# A nanobody against a Bacteroidota stress-response A/B barrel protein

A glutamate stood on a helix of the target, between an isoleucine and an arginine, with a short loop leading on to a β-strand. This was the binding site on a stress-response A/B barrel domain-containing protein from Bacteroidota. Nothing here was measured: all structures and binding effects were computational predictions.

Target sequence: MIKHIVMFKITDAENIDDRLNKALKMKSVFDNLIERIDTIRFYEVGINSGNSDSAYDLVINSSFNTWSDLETYVKHPEHQEAIKLNKHIQKVKAVIDYEI

Starting nanobody: QVQLQESGGGLVQAGGSLRLSCAASGRTDNLYSMAWFRQTPGKEREFVAAINFLRDRTLYADSVKGRLTISRGNAKNTVSLQMNVLKPDDTAVYYCAAVYRVGGGKERYWGQGTQVTVSS

Structure prediction before any mutation:
């Protein structure tokens, strides 16, 4: 089983409320991809509730049965559309992939 | 552990009808949605229909609209797929899938599939 974990840090927010609204917007776009992309085994979109100076704003915590299933997800039109819908939000991304 | 059992597949002539059923067991709550997918040998699995249990909303692939109907079954955590005016192109293994809420996320489970064969 492959864990695919992606974190985003929003870089263009005017204030803390704007930052939260942008994170919620991103969440709303990704939250239901499991219904449309059949290779997703587990999918969770979380919003940071912590106060750490190093905290990111949003996490996509996902799992796949195989590396091929992850590749299908990455290339999937519904996933690419989700990325496109959020492209106007300036952000940095961190990714880790590992087997369990 | 969640388990899905499909039933109702078989051989039917073109223009005929079948009704597929799927029952989810092993968890009594947190069922989010159920769906049907189908696959022919050598092709990718394709979406057919889904029902969201929270909002009672249905979704269909364009290729099946008007011919296939997903609905809740009479028993808890069951769905049916009524298949009318069947075509040879509908020949496939039909897989049931269920999505459950798990903590703050969602998890998908698959059935083993049931064969539908449509002959001319």
């Amino acid at each position: 089983m492959i864990k695919h974990i992606v974190m985003f840090k929003i870089t263009d927010a005017e204030n803390i409320d704007d930052r939260l609204n942008k994170a919620l917007k991103m969440k709303s776009v990704f939250d239901n991809l499991i219904e449309r992309i059949d290779t997703i085994r587990f999918y969770e979109v979380g919003i940071n509730s912590g106060n750490s100076d190093s905290a990111y704003d949003l996490v996509i915590n996902s799992s796949f049965n195989t590396w091929s299933d992850l590749e299908t997800y990455v290339k999937h039109p519904e996933h690419q559309e989700a990325i496109k819908l959020n492209k106007h939000i300036q952000k940095v991304k961190a990714v880790i992939d590992y087997e369990i | 552990q969640v388990q899905l059992q499909e039933s109702g597949g078989g051989l039917v002539q073109a223009g005929g009808s079948l009704r597929l059923s799927c029952a989810a067991s092993g968890r009594t709550d947190n069922l989010y949605s159920m769906a049907w997918f189908r696959q022919t040998p050598g092709k990718e699995r394709e979406f057919v229909a889904a029902i969201n249990f929270l909002r009672d909303r249905t979704l269909y692939a364009d290729s099946v609209k008007g011919r296939l109907t997903i609905s809740r079954g009479n028993a808890k955590n069951t769905v049916s797929l009524q298949m009318n005016v069947l075509k040879p192109d509908d020949t496939a293994v039909y897989y049931c899938a269920a999505v459950y809420r798990v903590g703050g996320g969602k998890e998908r489970y698959w059935g083993q599939g049931t064969q539908v064969t449509v002959s001319s």

Numbering is sequential along each chain, with no antibody scheme applied. The glutamate was target E35, the loop included target I37, D38 and I40, and the strand ran from target R41 to E44. All edits were in the binder, each made on the best design so far, called the template.

## V to W at position 99, R to M at position 108

In CDR3, binder V99 lay against target I34. Binder R108 hydrogen-bonded to the backbone of target I34 and I40, rested on I34 and D38, and paired its main chain with R41. For this variant, predicted affinity fell steeply relative to the template. No reliable binding position emerged. Methionine cannot replace arginine's side-chain hydrogen bonds and tryptophan may have been too large, but the effects could not be separated.

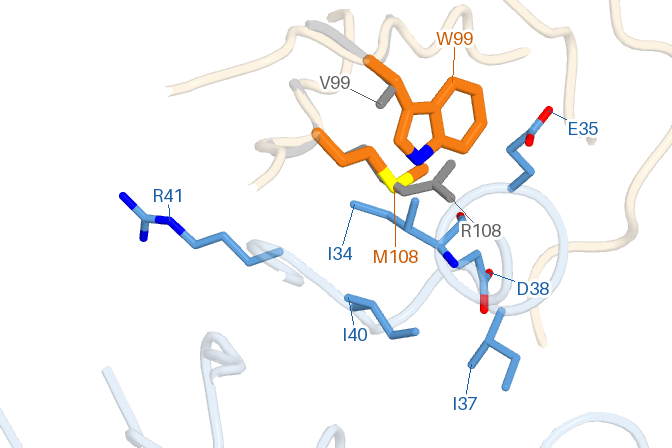
R to M at position 108 and V to W at position 99, laid onto the template's pose near target I34, D38 and I40, with old side chains gray, new ones orange and target residues blue. Only one of the repeated predictions is pictured each time, with dashes for its possible hydrogen bonds; some don't hold up in repeat predictions, and the text doesn't count them.

## V to W at position 102, R to D at position 108

Binder V102, in CDR3, only grazed target F42, while binder R108 bonded to the target's backbone. The computed binding call was a large loss. The binder could not be placed with confidence. Aspartate would plausibly be repelled by backbone carbonyls and target D38, though the tryptophan may have contributed.

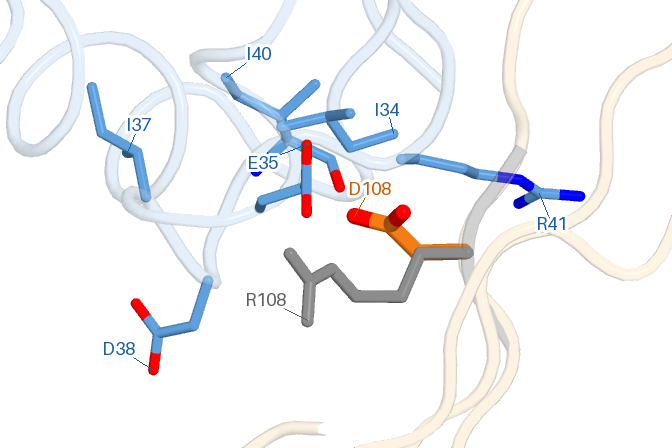
R to D at position 108, laid onto the template's pose near target I34, D38 and I40.

## R to L at position 108

This edit alone removed the arginine that bonded to target I34 and I40. The predicted effect was much weaker binding. Again the model found no dependable arrangement. Hydrophobic contact was apparently no substitute for a charged hydrogen-bond donor here.

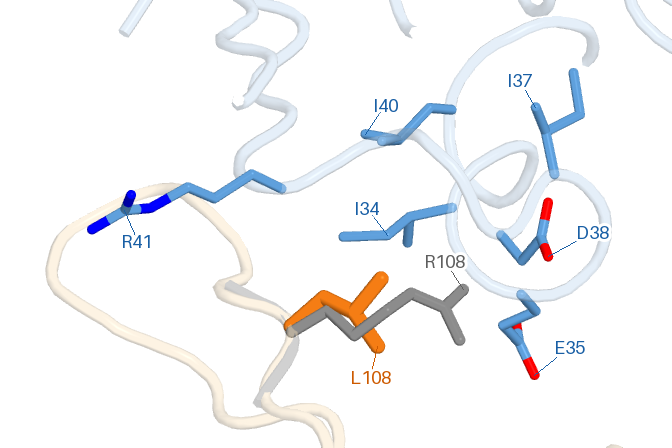
R to L at position 108, laid onto the template's pose near target I34, D38 and I40.

## S to D at position 33, R to K at position 108

Binder S33, in CDR1, brushed target E35, and binder R108 held the end of the helix and the loop. Far weaker binding was computed. The pose shifted, and binder K108 bonded to the backbone of target I34 and I37 but lost I40, D38 and R41. Binder D33 pressed against target E35, so repulsion was a possible cause, although neither edit was isolated.

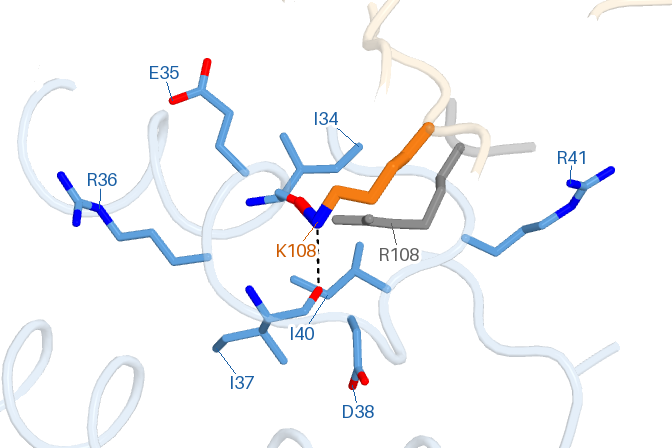
R to K at position 108, with target I34, I37, D38 and I40.

## N to L at position 30, Y to D at position 32

In CDR1, binder N30 had no lasting target contact. Binder Y32 hydrogen-bonded to target N32 and E35 and leaned on E35. Once the edits were introduced, the predicted interaction strengthened, and this design became the template.

Binder L30 made no steady contact either, and D32 put a like charge near target E35, so the new side chains did not explain the gain. However, binder S33 now met target E35, and framework residues F37 and F47 met target R36. Removing the tyrosine may have let the nanobody settle differently.

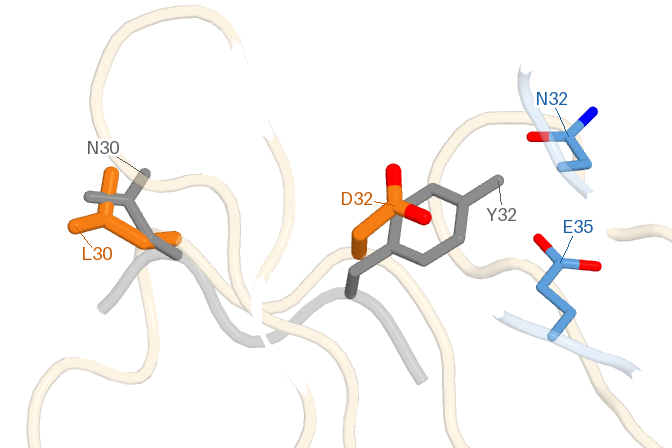
Y to D at position 32 and N to L at position 30, with target N32 and E35.

## R to K at position 108

In the new template, binder R108 bonded to the backbone of target I34, I37, D38 and I40. For the lysine variant, predicted affinity rose, and the edit was carried forward.

Binder K108 kept all the arginine's contacts, and binder S33 gained a hydrogen bond to target E35. A compact ammonium group may suit the carbonyls clustered at the end of the helix. The earlier loss with lysine therefore probably reflected D33 or the older template.

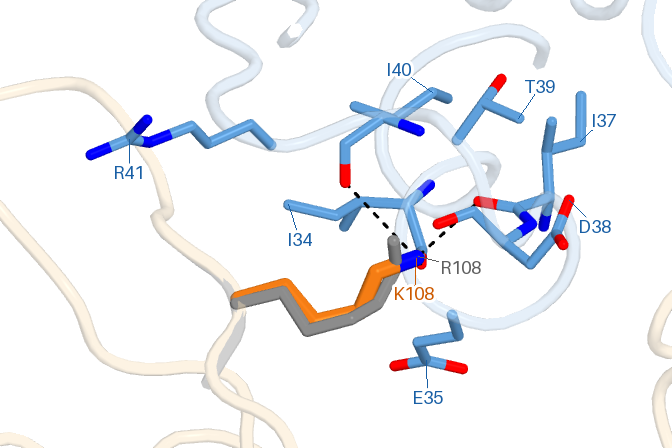
R to K at position 108, with target I34, I37, D38, I40 and R41.

## S to T at position 33

Binder S33 touched target E35 and hydrogen-bonded to it. The computed binding call was essentially no change, so the template stayed. Threonine kept both interactions, and binder R45 came against target D38. There seemed to be room for an extra methyl group, but no benefit from it.

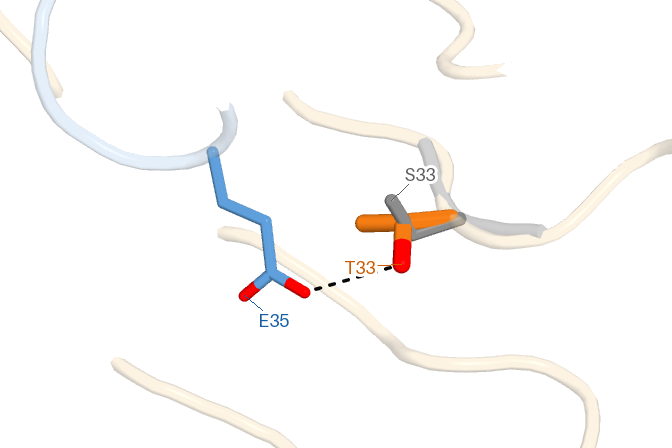
S to T at position 33, with target E35.

## R to L at position 55, V to I at position 99

Binder R55, in CDR2, had no persistent target contact, and binder V99 rested on target I34. The expected effect was stronger binding, and both edits entered the template.

Binder I99 reached target E35 as well as I34, while L55 only skimmed target N32. Binder A50 gained contact with target E35, and binder R45 with target D38. The slightly longer isoleucine plausibly filled space against the helix, though the credit belonged to the pair.

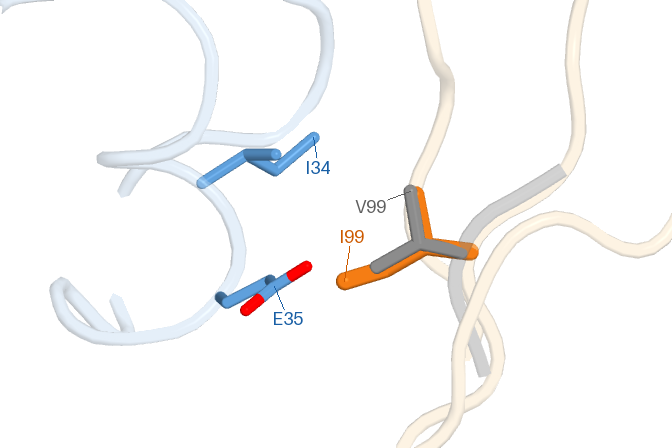
V to I at position 99, with target I34 and E35.

## S to F at position 33

Binder S33 sat against target E35. Much weaker binding was computed for phenylalanine, and the edit was dropped. The ring still touched E35, but binder A50 and N52 lost their contacts with that glutamate, and binder F37 left target I37. Its bulk probably pushed the neighbouring residues away from the helix.

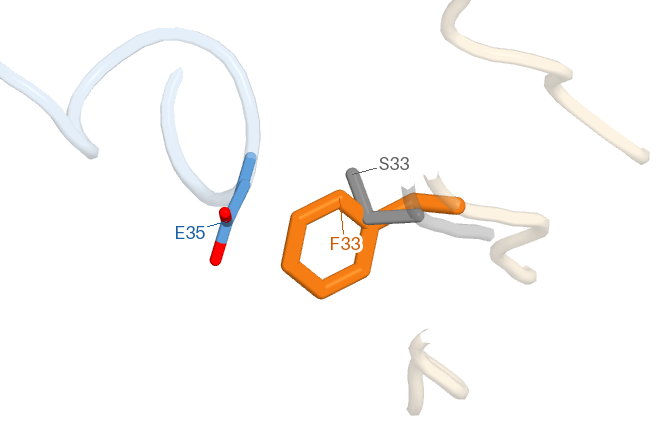
S to F at position 33, with target E35.

## D to K at position 32, K to H at position 108

Binder D32 lay near the like-charged target E35, and binder K108 bonded along the target's helix end and loop. With these edits, the modelled interaction weakened sharply.

Binder K32 found no stable partner. H108 kept backbone bonds to target I34 and I40 but lost I37 and D38, and binder R57 lost its salt bridge to target E35. The shorter, mostly neutral histidine probably replaced lysine poorly, though the charge reversal could also have mattered.

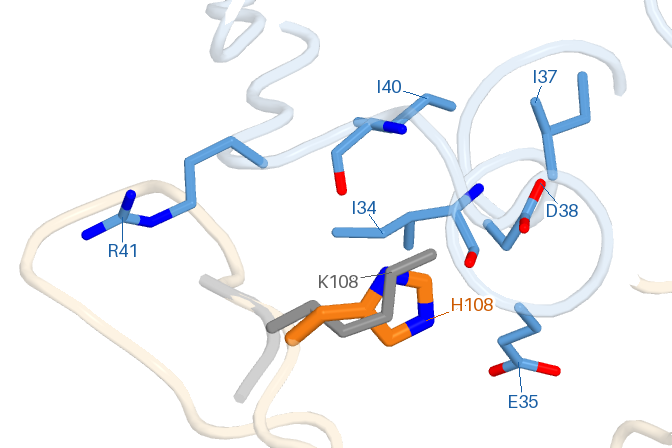
K to H at position 108, with target I34, I37, D38 and I40.

## N to S at position 52, L to V at position 59

In CDR2, binder N52 hydrogen-bonded to target E35 and binder L59 lay on target R36. For this variant, predicted affinity stayed about level, and the template was kept. S52 made no steady contact, V59 only grazed target E35, and binder S33 slipped off it. The original contacts appeared dispensable.

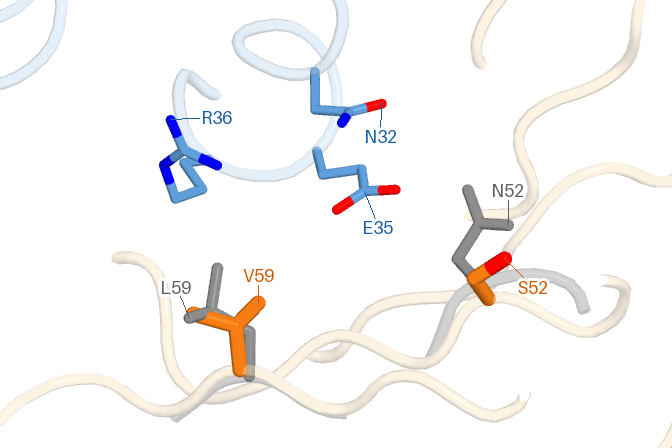
L to V at position 59 and N to S at position 52, with target E35 and R36.

## S to N at position 33, E to Y at position 107

Binder S33 contacted target E35, while binder E107, in CDR3, lightly touched target I34, R41 and F42. The computed binding call was a heavy loss. No trustworthy pose remained to explain it. Asparagine may have crowded E35, as phenylalanine seemed to, or tyrosine may have disturbed CDR3.

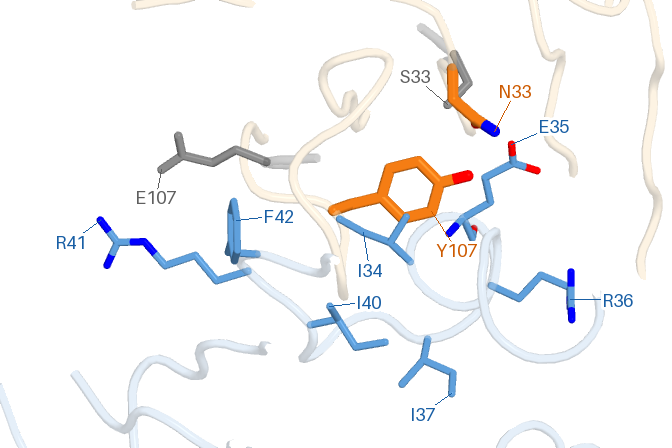
S to N at position 33 and E to Y at position 107, laid onto the template's pose near target I34, E35, R41 and F42.

## N to S at position 52, G to K at position 105

Binder N52 bonded to target E35, and binder G105 skimmed target F42, Y43 and E44. The predicted effect was weaker binding, so neither edit was kept.

S52 made only faint contact with E35, while K105 lay against F42 and E44 without forming a salt bridge. Since S52 had been tolerated in another pairing, suspicion fell on the lysine. CDR3 may need glycine's flexibility beside the strand.

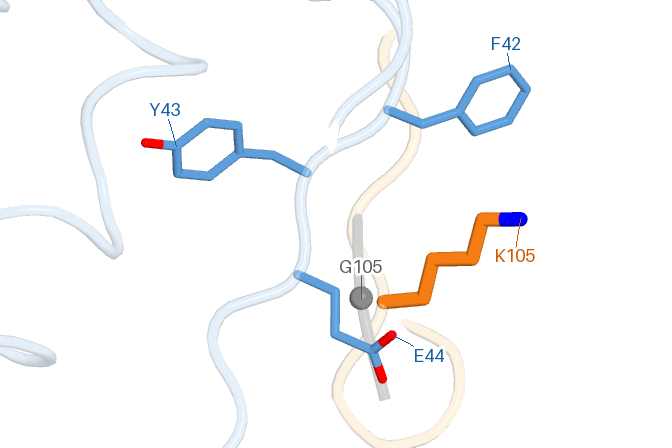
G to K at position 105, with target F42, Y43 and E44.

## R to Y at position 57

Binder R57, in CDR2, formed a salt bridge with target E35. Binding was computed to be roughly unaltered, and arginine stayed. The tyrosine hydrogen-bonded to target N32 and E35 and rested on E35, apparently making up for the lost charge pair.

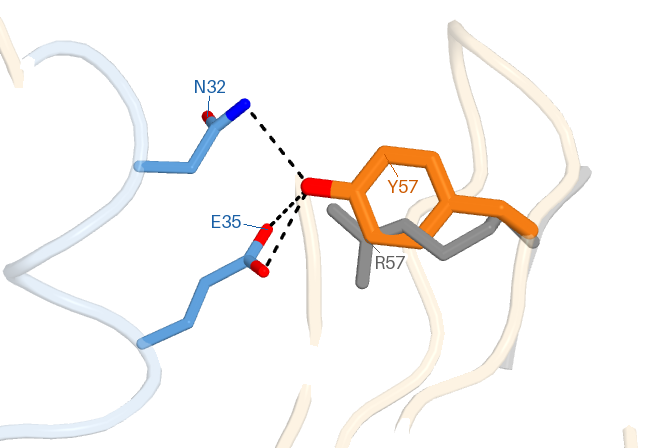
R to Y at position 57, with target N32 and E35.

## K to R at position 106, E to V at position 107

Binder K106 hydrogen-bonded to target N32, lay on I34 and paired its main chain with Y43. Binder E107 had only glancing contacts. With both edits, the predicted interaction persisted much as before, and the template stood.

R106 kept the lysine's contacts and added a bond to the backbone of target D31. V107 remained peripheral, and binder A50 left target E35. Either long, basic side chain seemed to serve at 106.

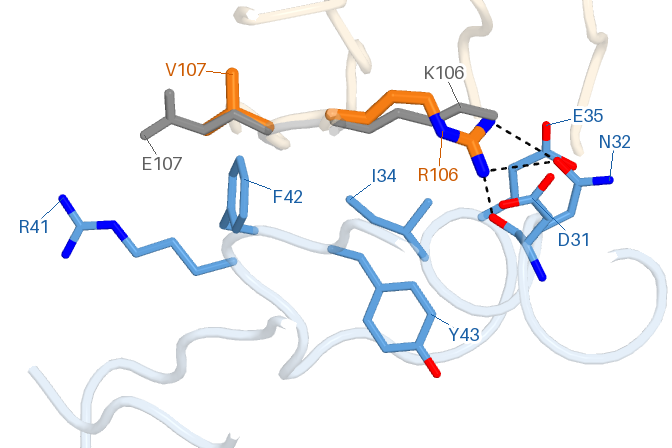
K to R at position 106 and E to V at position 107, with target D31, N32, I34, R41 and Y43.

## I to Y at position 99, G to L at position 104

Binder I99 covered target I34 and E35, and the backbone of binder G104 bonded to target E44. For this variant, predicted affinity fell far below the template's.

Both new residues kept those contacts, and L104 also leaned on E44. CDR3 gained contacts with target F42 and E35, but binder F37 lost target R36 and I37, and binder S33 lost E35. Added bulk at either position may have levered the framework away.

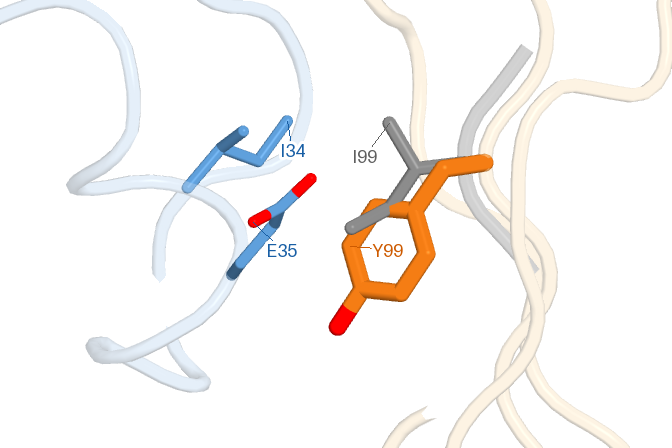
I to Y at position 99, with target I34 and E35.

## S to G at position 33, K to R at position 106

Binder S33 touched target E35, and binder K106 contacted target N32, I34 and Y43. The computed binding call was no appreciable change, and the edits were not adopted.

G33 had no steady contact, and binder F47 and A50 also left target E35. R106 kept the lysine's contacts and added a salt bridge to E35, while binder E107 formed one with target R41. Gains and losses may have cancelled.

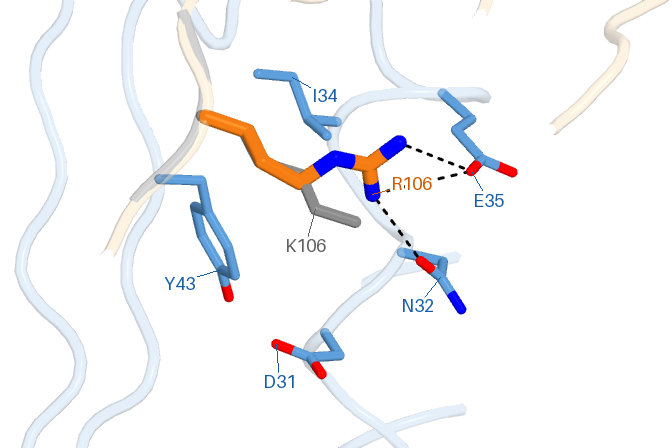
K to R at position 106, with target N32, I34, E35 and Y43.

## The best design and what this target wants

The best design carried N to L at position 30, Y to D at 32, R to L at 55, V to I at 99 and R to K at 108. It was predicted to bind far better than the starting nanobody, with a confidently modelled interface.

Final sequence: QVQLQESGGGLVQAGGSLRLSCAASGRTDLLDSMAWFRQTPGKEREFVAAINFLLDRTLYADSVKGRLTISRGNAKNTVSLQMNVLKPDDTAVYYCAAIYRVGGGKEKYWGQGTQVTVSS

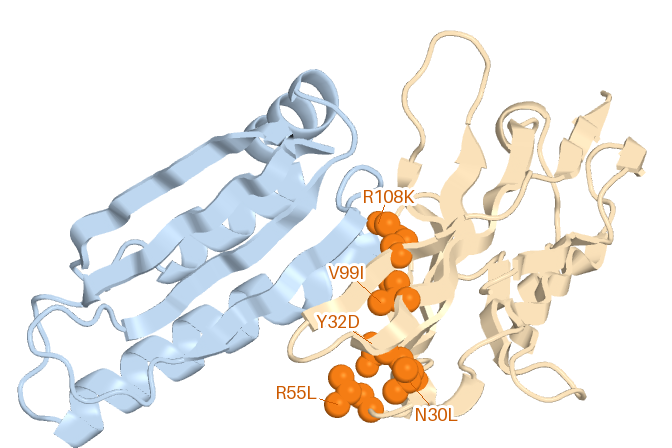
The whole final complex, with the target pale blue, the binder pale orange and side chains that differ from the start as orange spheres.

Above all, the predictions favored a long, positive hydrogen-bond donor at binder position 108, facing the backbone of target I34, I37, D38 and I40. Lysine did best once CDR1 had changed. Leucine was a large loss on its own, as were the pairs containing methionine, aspartate or histidine.

Against target I34 and E35, they favored a medium aliphatic residue at binder 99 and a small one at 33, where serine, threonine or glycine served. Designs with an aromatic residue at either position, or aspartate or asparagine at 33, fared badly, although only F33 was tested alone. Binder 57 accepted arginine or tyrosine as a partner for target E35.

Along the target's strand, the predictions favored main-chain pairing through binder 106 and 108, lysine or arginine at 106, and, more tentatively, glycines at 104 and 105. They also favored keeping binder F37 and F47 against the target's helix and loop, with R45 and W110 at target D38. The main thing to avoid was bulk that added local contact while displacing that wider surface.